Student: The target is a LytTR family DNA-binding domain-containing protein from Aquimarina, possibly just one domain of it.

Target sequence: MAYFYIDTGIVKAITLENKAYIIDKKLEDIEDELDPEVFNRVNRQFIIHKIAISTIKQYFNGKLIVNITPIAKERIVVSKAKATAFKKWVDL

Starting minibinder: SPSIMEILLIEFNKELKKMLKAAKKGGGGYSRKQIKRIKKAIKSNAKQIKRLKKRRKRRKKSKKKSA

All structures and binding effects discussed here are computed predictions, not measurements.

The first variant combines p.Leu8Met, p.Arg37Gly and p.Ser44Glu. Binder Leu8 rests on target Met1 and Tyr21, Arg37 meets target Lys50 and the Val90 backbone, and Ser44 hydrogen-bonds to target Asp35. What happens?

Tutor: The calculation strongly disfavors it and cannot place the binder reliably. Glutamate may repel target Asp35, and glycine may loosen the second helix, but the effects cannot be separated.

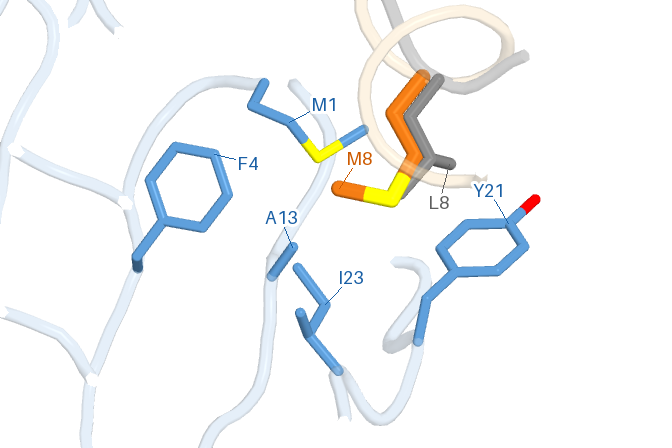
Binder p.Leu8Met near target Met1, Tyr21 and Ile23, with the old side chain gray, the new one orange and target residues blue, as in all close-ups. In every panel, a dashed line is a polar contact in that particular model; the discussion ignores those that don't recur across predictions.

Student: Back on the starting design, what about p.Phe12Lys? The ring lies against target Met1, Leu16, His49 and Ile51.

Tutor: It is heavily disfavored, with no dependable pose. Burying a charge in this largely hydrophobic patch is probably costly.

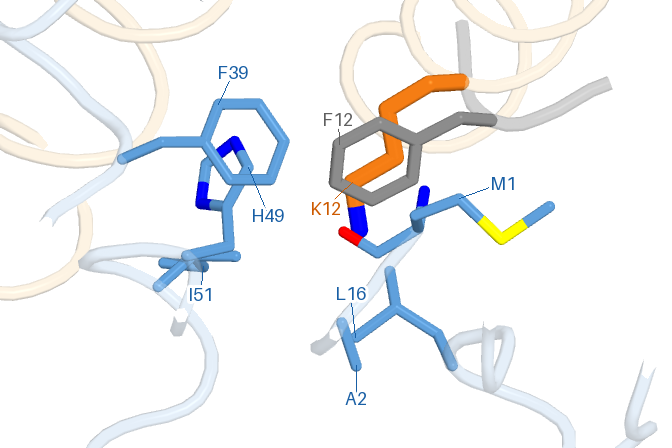
Binder p.Phe12Lys among target Met1, Leu16, Phe39, His49 and Ile51.

Student: And p.Glu11Ile? Binder Glu11 has no consistent contact with the target.

Tutor: This is favored by the calculation and becomes the best design so far. Ile11 only grazes target Thr15 and Tyr21, but binder Glu15 gains hydrogen bonds to target Thr15 and the Leu16 backbone, and Leu8 replaces Ile4 against target Ile23. The benefit may come from a reseating of the first helix.

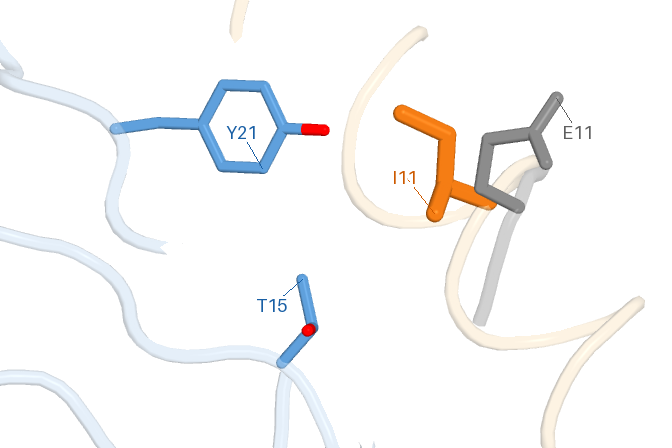
Binder p.Glu11Ile beside target Thr15 and Tyr21.

Student: Added to that are p.Phe12Leu, p.Lys18Arg and p.Gln48Thr. Phe12 touches target Met1, Leu16 and His49, Lys18 pairs with target Glu17, and Gln48 lies on target Leu34 and Asp35, bonding to the latter's backbone. How do they fare?

Tutor: The calculation favors them, and all three carry forward. Leu12 keeps target Met1 and Leu16 and trades His49 for Phe39. Arg18 preserves the salt bridge, while Thr48 merely brushes target Glu33 and Asp35. Leucine may fit the patch better, though no mutation can be credited alone.

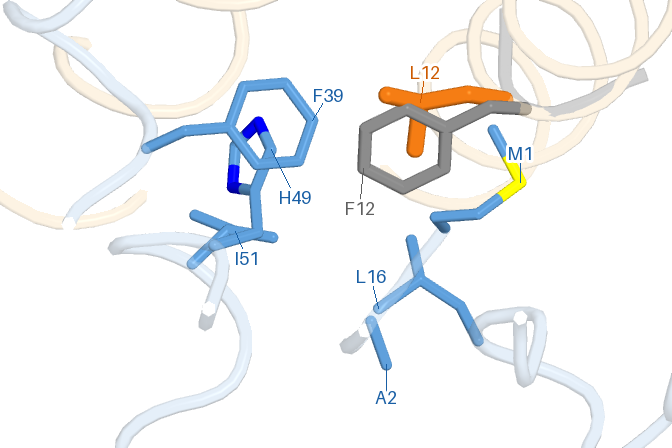
Binder p.Phe12Leu among target Met1, Leu16, Phe39 and His49.

Student: Next come p.Glu15Ala, p.Leu16Tyr and p.Gln34Asn. Glu15 hydrogen-bonds to target Thr15 and the backbone of Leu16 and Glu17. Binder Leu16 sits on target Leu16 and Ile51, and Gln34 skims that same Ile51.

Tutor: They are strongly disfavored, and the binder's placement becomes uncertain. Alanine cannot make those side-chain hydrogen bonds, and tyrosine may crowd the surface.

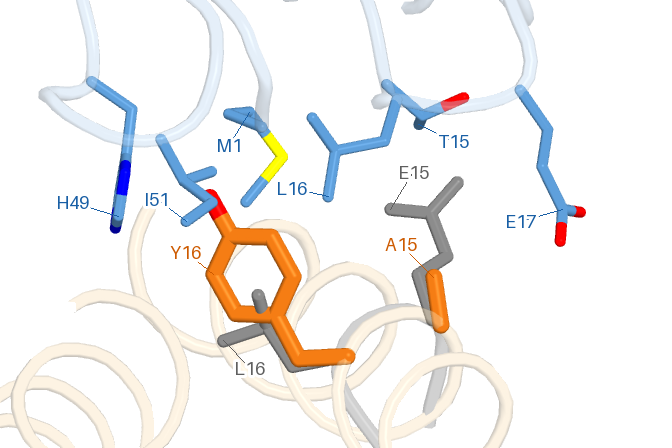
Binder p.Glu15Ala and p.Leu16Tyr, overlaid on the earlier design's pose, near target Thr15, Leu16, Glu17 and Ile51.

Student: What does p.Arg51Phe do? Binder Arg51 donates a hydrogen bond to the backbone of target Glu33.

Tutor: The calculation is essentially indifferent, so it is not adopted. Phe51 finds no lasting contact, which suggests that the bond is dispensable.

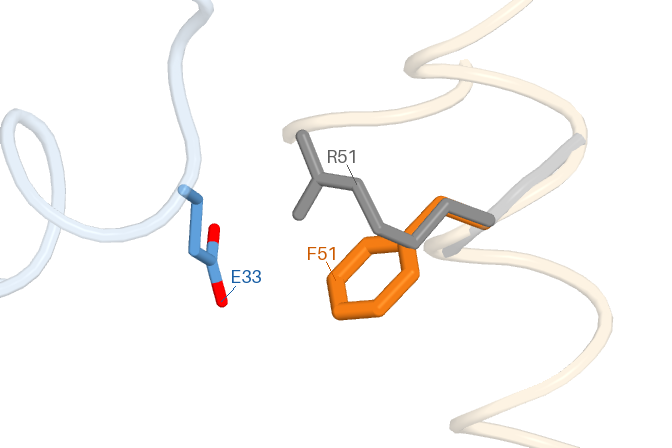
Binder p.Arg51Phe near target Glu33.

Student: How about p.Leu12Tyr, where the leucine nestles against target Met1, Leu16 and Phe39?

Tutor: It is sharply disfavored and yields no trustworthy pose. Phenylalanine was accommodated earlier, so the ring alone is unlikely to be the trouble. The added hydroxyl may lack room or a partner.

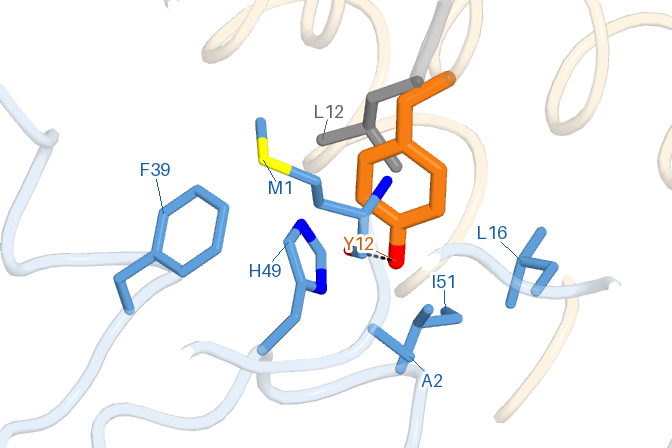
Binder p.Leu12Tyr among target Met1, Leu16, Phe39 and His49.

Student: Consider p.Leu9Val, p.Leu16Ala and p.Ser44Ala. Leu9 covers target Met1, binder Leu16 meets target Leu16 and Ile51, and Ser44 bonds to target Asp35 while touching Val38.

Tutor: The calculation disfavors this by a wide margin. Val9 and Ala16 scarcely reach those partners, and Ala44 keeps target Val38 but loses the hydrogen bond. New contacts elsewhere, including binder Ala41 on target Ile51, apparently cannot make up for the shortened side chains.

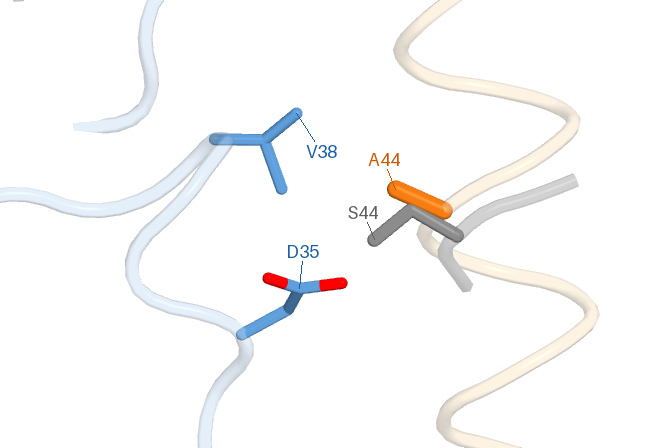
Binder p.Ser44Ala beside target Asp35 and Val38.

Student: What of p.Glu15His, p.Leu16Val and p.Thr48Ser? Glu15 bonds along target Thr15 to Glu17, binder Leu16 lies on target Leu16 and Ile51, and Thr48 lightly touches target Glu33 and Asp35.

Tutor: The combination is heavily disfavored. His15 bonds to target Glu17 but loses the bonds to Thr15 and the backbone. Val16 only brushes target Leu16, and Ser48 stays marginal. Binder Met5, Leu8 and Leu12 also lose contacts, hinting that the first helix sits less snugly.

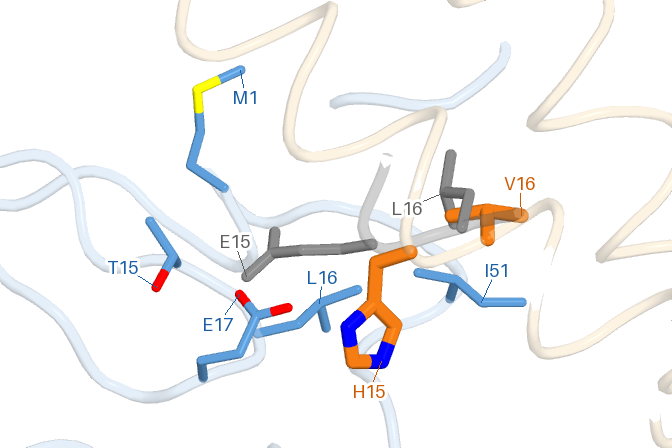
Binder p.Glu15His and p.Leu16Val near target Thr15, Leu16, Glu17 and Ile51.

Student: Then there is p.Met5Gln with p.Leu16Ile. Met5 lies among target Phe4, Lys25, Ile30 and Leu34, and binder Leu16 against target Leu16 and Ile51.

Tutor: No reliable pose emerges from this strongly disfavored pair. A polar amide probably suits methionine's greasy site poorly, and isoleucine branches closer to the backbone than leucine. Either could be responsible.

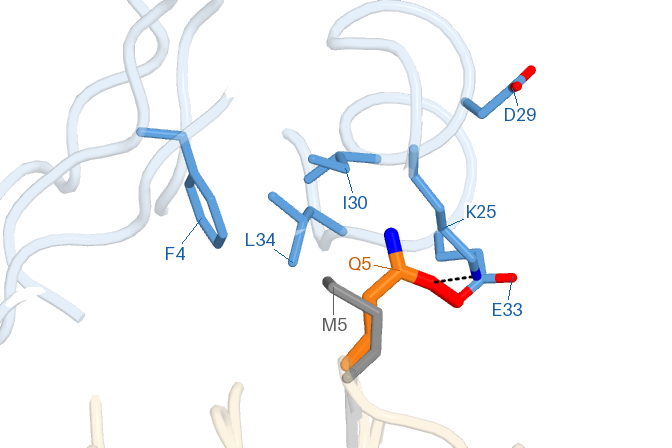
Binder p.Met5Gln among target Phe4, Lys25, Ile30 and Leu34.

Student: Does p.Arg55Lys matter? Arg55 forms a salt bridge with target Glu33.

Tutor: It is neither favored nor disfavored, and arginine stays. Lys55 hardly reaches target Glu33, so this salt bridge seems to contribute little.

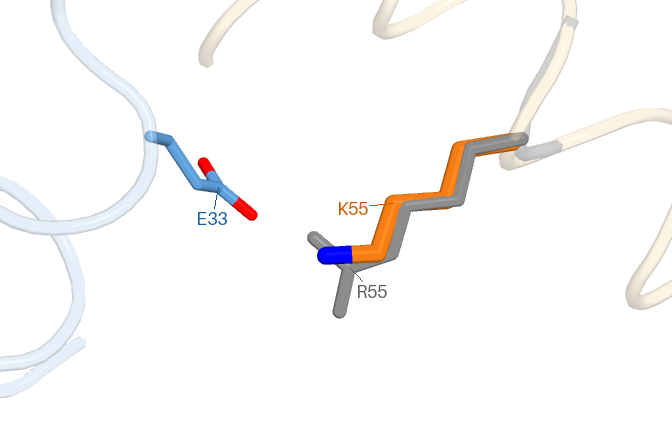
Binder p.Arg55Lys near target Glu33.

Student: And p.Glu15Pro alone? The glutamate bonds to target Thr15 and the neighboring backbone, close to the like charge of Glu17.

Tutor: The calculation strongly disfavors it. Pro15 retains only contact with target Leu16, and binder Leu12 shifts from target Phe39 to His49. The lost bonds probably outweigh any relief from repulsion, although proline may also distort the helix.

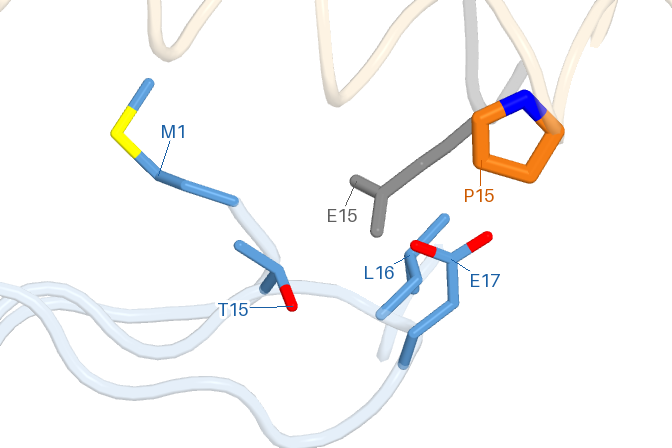
Binder p.Glu15Pro beside target Thr15, Leu16 and Glu17.

Student: In the second helix, what about p.Ala41Val, p.Thr48Pro and p.Arg51Pro? Ala41 grazes target Val38 and His49, Thr48 grazes target Glu33 and Asp35, and Arg51 bonds to the target Glu33 backbone.

Tutor: These are heavily disfavored, leaving the pose unresolved. Since Arg51's bond was expendable with phenylalanine, helix disruption by the prolines is a likelier cause, perhaps with crowding from valine.

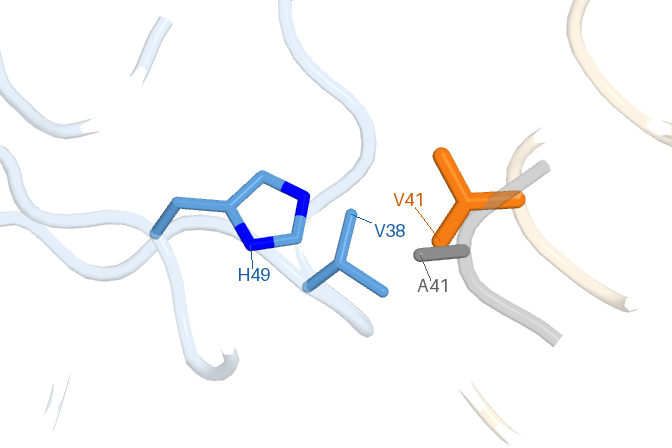
Binder p.Ala41Val near target Val38 and His49.

Student: Another variant has p.Leu8Val, p.Glu15Gln and p.Ile38Trp. Leu8 contacts target Met1, Tyr21 and Ile23, Glu15 bonds along target Thr15 to Glu17, and Ile38 leans on target Ile51.

Tutor: It is strongly disfavored by the calculation, with no convincing placement. Valine may be too short, glutamine a weaker hydrogen-bond acceptor, or tryptophan too bulky.

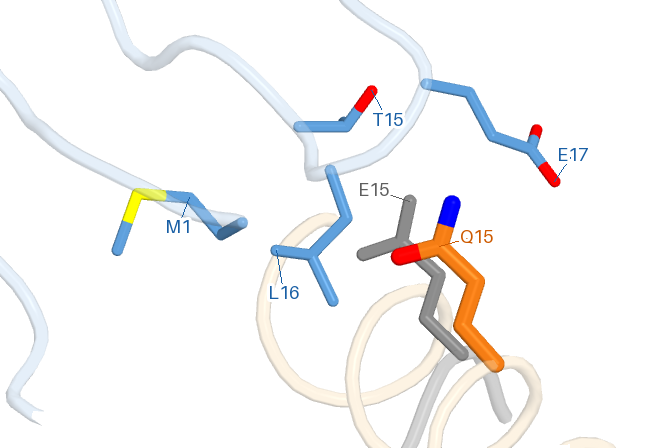
Binder p.Glu15Gln beside target Thr15, Leu16 and Glu17.

Student: How do p.Ser44Gln and p.Leu52Val fare? Ser44 bonds to target Asp35 and touches Val38, while Leu52 rests on target Glu33.

Tutor: The calculation disfavors them. Gln44 keeps target Val38 but bonds to Glu37 instead, and Val52 nearly loses target Glu33. The longer amide may overshoot Asp35, though the reduced packing could matter too.

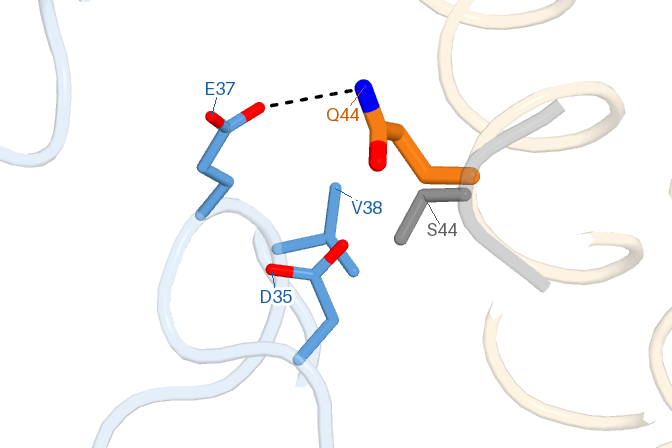
Binder p.Ser44Gln near target Asp35, Glu37 and Val38.

Student: What about p.Leu9Thr, p.Met19Leu and p.Ser44Ala? Leu9 sits on target Met1, Met19 skims target Leu16 and Ile51, and Ser44 bonds to target Asp35.

Tutor: This set is disfavored. Thr9 only grazes target Met1, Leu19 just reaches target Ile51, and Ala44 lacks the hydrogen bond. Binder Leu16 also slips off target Ile51. Thinner packing and the missing bond are both plausible causes.

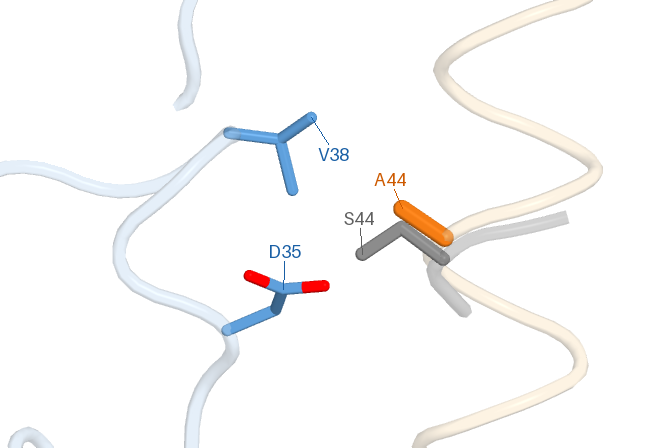
Binder p.Ser44Ala next to target Asp35 and Val38.

Student: And p.Arg37Phe? Arg37 lies along target Lys50 and bonds to the Val90 backbone.

Tutor: The calculation shows no real preference, so the best design so far stands. Phe37 gives up the bond but spreads over target Val38, His49, Lys50 and Ile51. Nonpolar packing appears able to substitute for it.

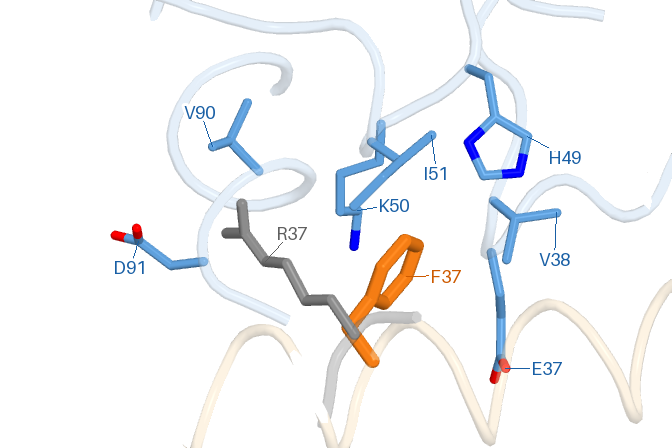
Binder p.Arg37Phe near target Val38, His49, Lys50, Ile51 and Val90.

Student: What happens with p.Ile10Lys? Binder Ile10 makes no regular contact with the target.

Tutor: It comes out about even and is not kept. Lys10 has no steady partner either, which probably explains the tolerance, although binder Leu12 loses target Phe39.

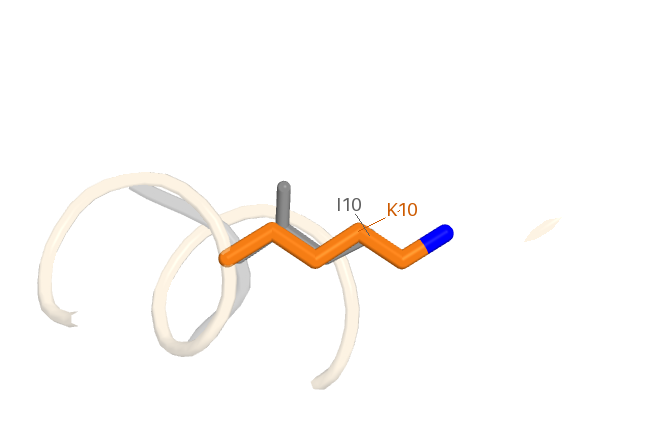
Binder p.Ile10Lys, with no target residue close enough to draw.

Student: Now take p.Arg37Leu with p.Lys40Ile. Arg37 meets target Lys50 and the Val90 backbone, and Lys40 brushes target Glu37 and Leu92.

Tutor: The pair is favored by the calculation and carried forward. Leu37 packs against target Lys50 and Ile51, while Ile40 lightly touches target Glu37 and Val38. Binder Ser44 settles against target Asp35, though binder Leu16 leaves target Ile51. Nonpolar side chains may suit this edge better, but phenylalanine at 37 was neutral, and neither mutation was tried alone.

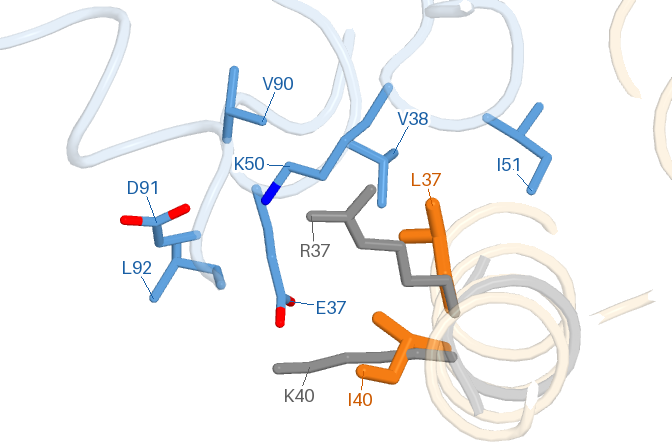
Binder p.Arg37Leu and p.Lys40Ile near target Glu37, Val38, Lys50 and Ile51.

Student: Which design is best overall?

Tutor: That last variant, carrying p.Glu11Ile, p.Phe12Leu, p.Lys18Arg, p.Arg37Leu, p.Lys40Ile and p.Gln48Thr. The calculation greatly favors it over the start and models its interface confidently.

Final sequence: SPSIMEILLIILNKELKRMLKAAKKGGGGYSRKQIKLIKIAIKSNAKTIKRLKKRRKRRKKSKKKSA

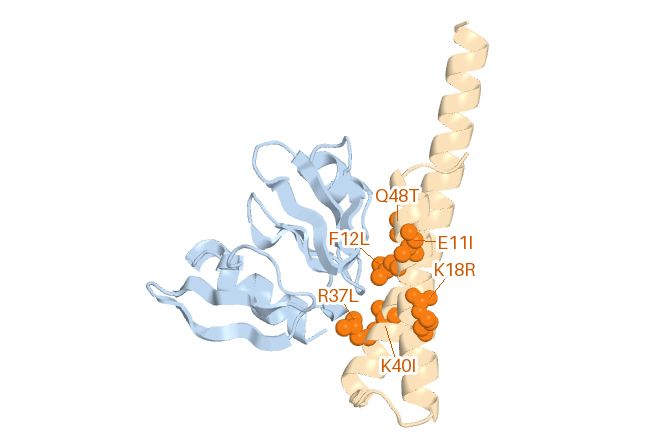
The final complex, with the target pale blue, the binder pale orange and side chains that differ from the start as orange spheres.

Student: So what does this target want from a binder?

Tutor: The predictions favor a hydrophobic face on the first helix. Binder Met5 packs among target Phe4, Ile30 and Leu34, while leucines at 8, 9, 12 and 16 cover target Met1, Tyr21, Ile23, Phe39 and Leu16. Isoleucine is favored over glutamate at 11. Alongside them, Glu15 bonds to target Thr15 and the adjacent backbone, and Arg18 pairs with target Glu17.

On the second helix, the predictions favor Leu37 together with Ile40, with Leu37 and Ile38 resting on target Ile51 and a small serine at 44 bonding to target Asp35. Binder positions 10, 51 and 55 look more tolerant.

The clearest things to avoid are lysine or tyrosine at 12 and proline at 15. Every variant replacing binder Leu16 or Ser44 is also disfavored, as are those shortening Leu8 or Leu9, making position 5 polar or putting prolines in the second helix, though that evidence comes only from combined mutations.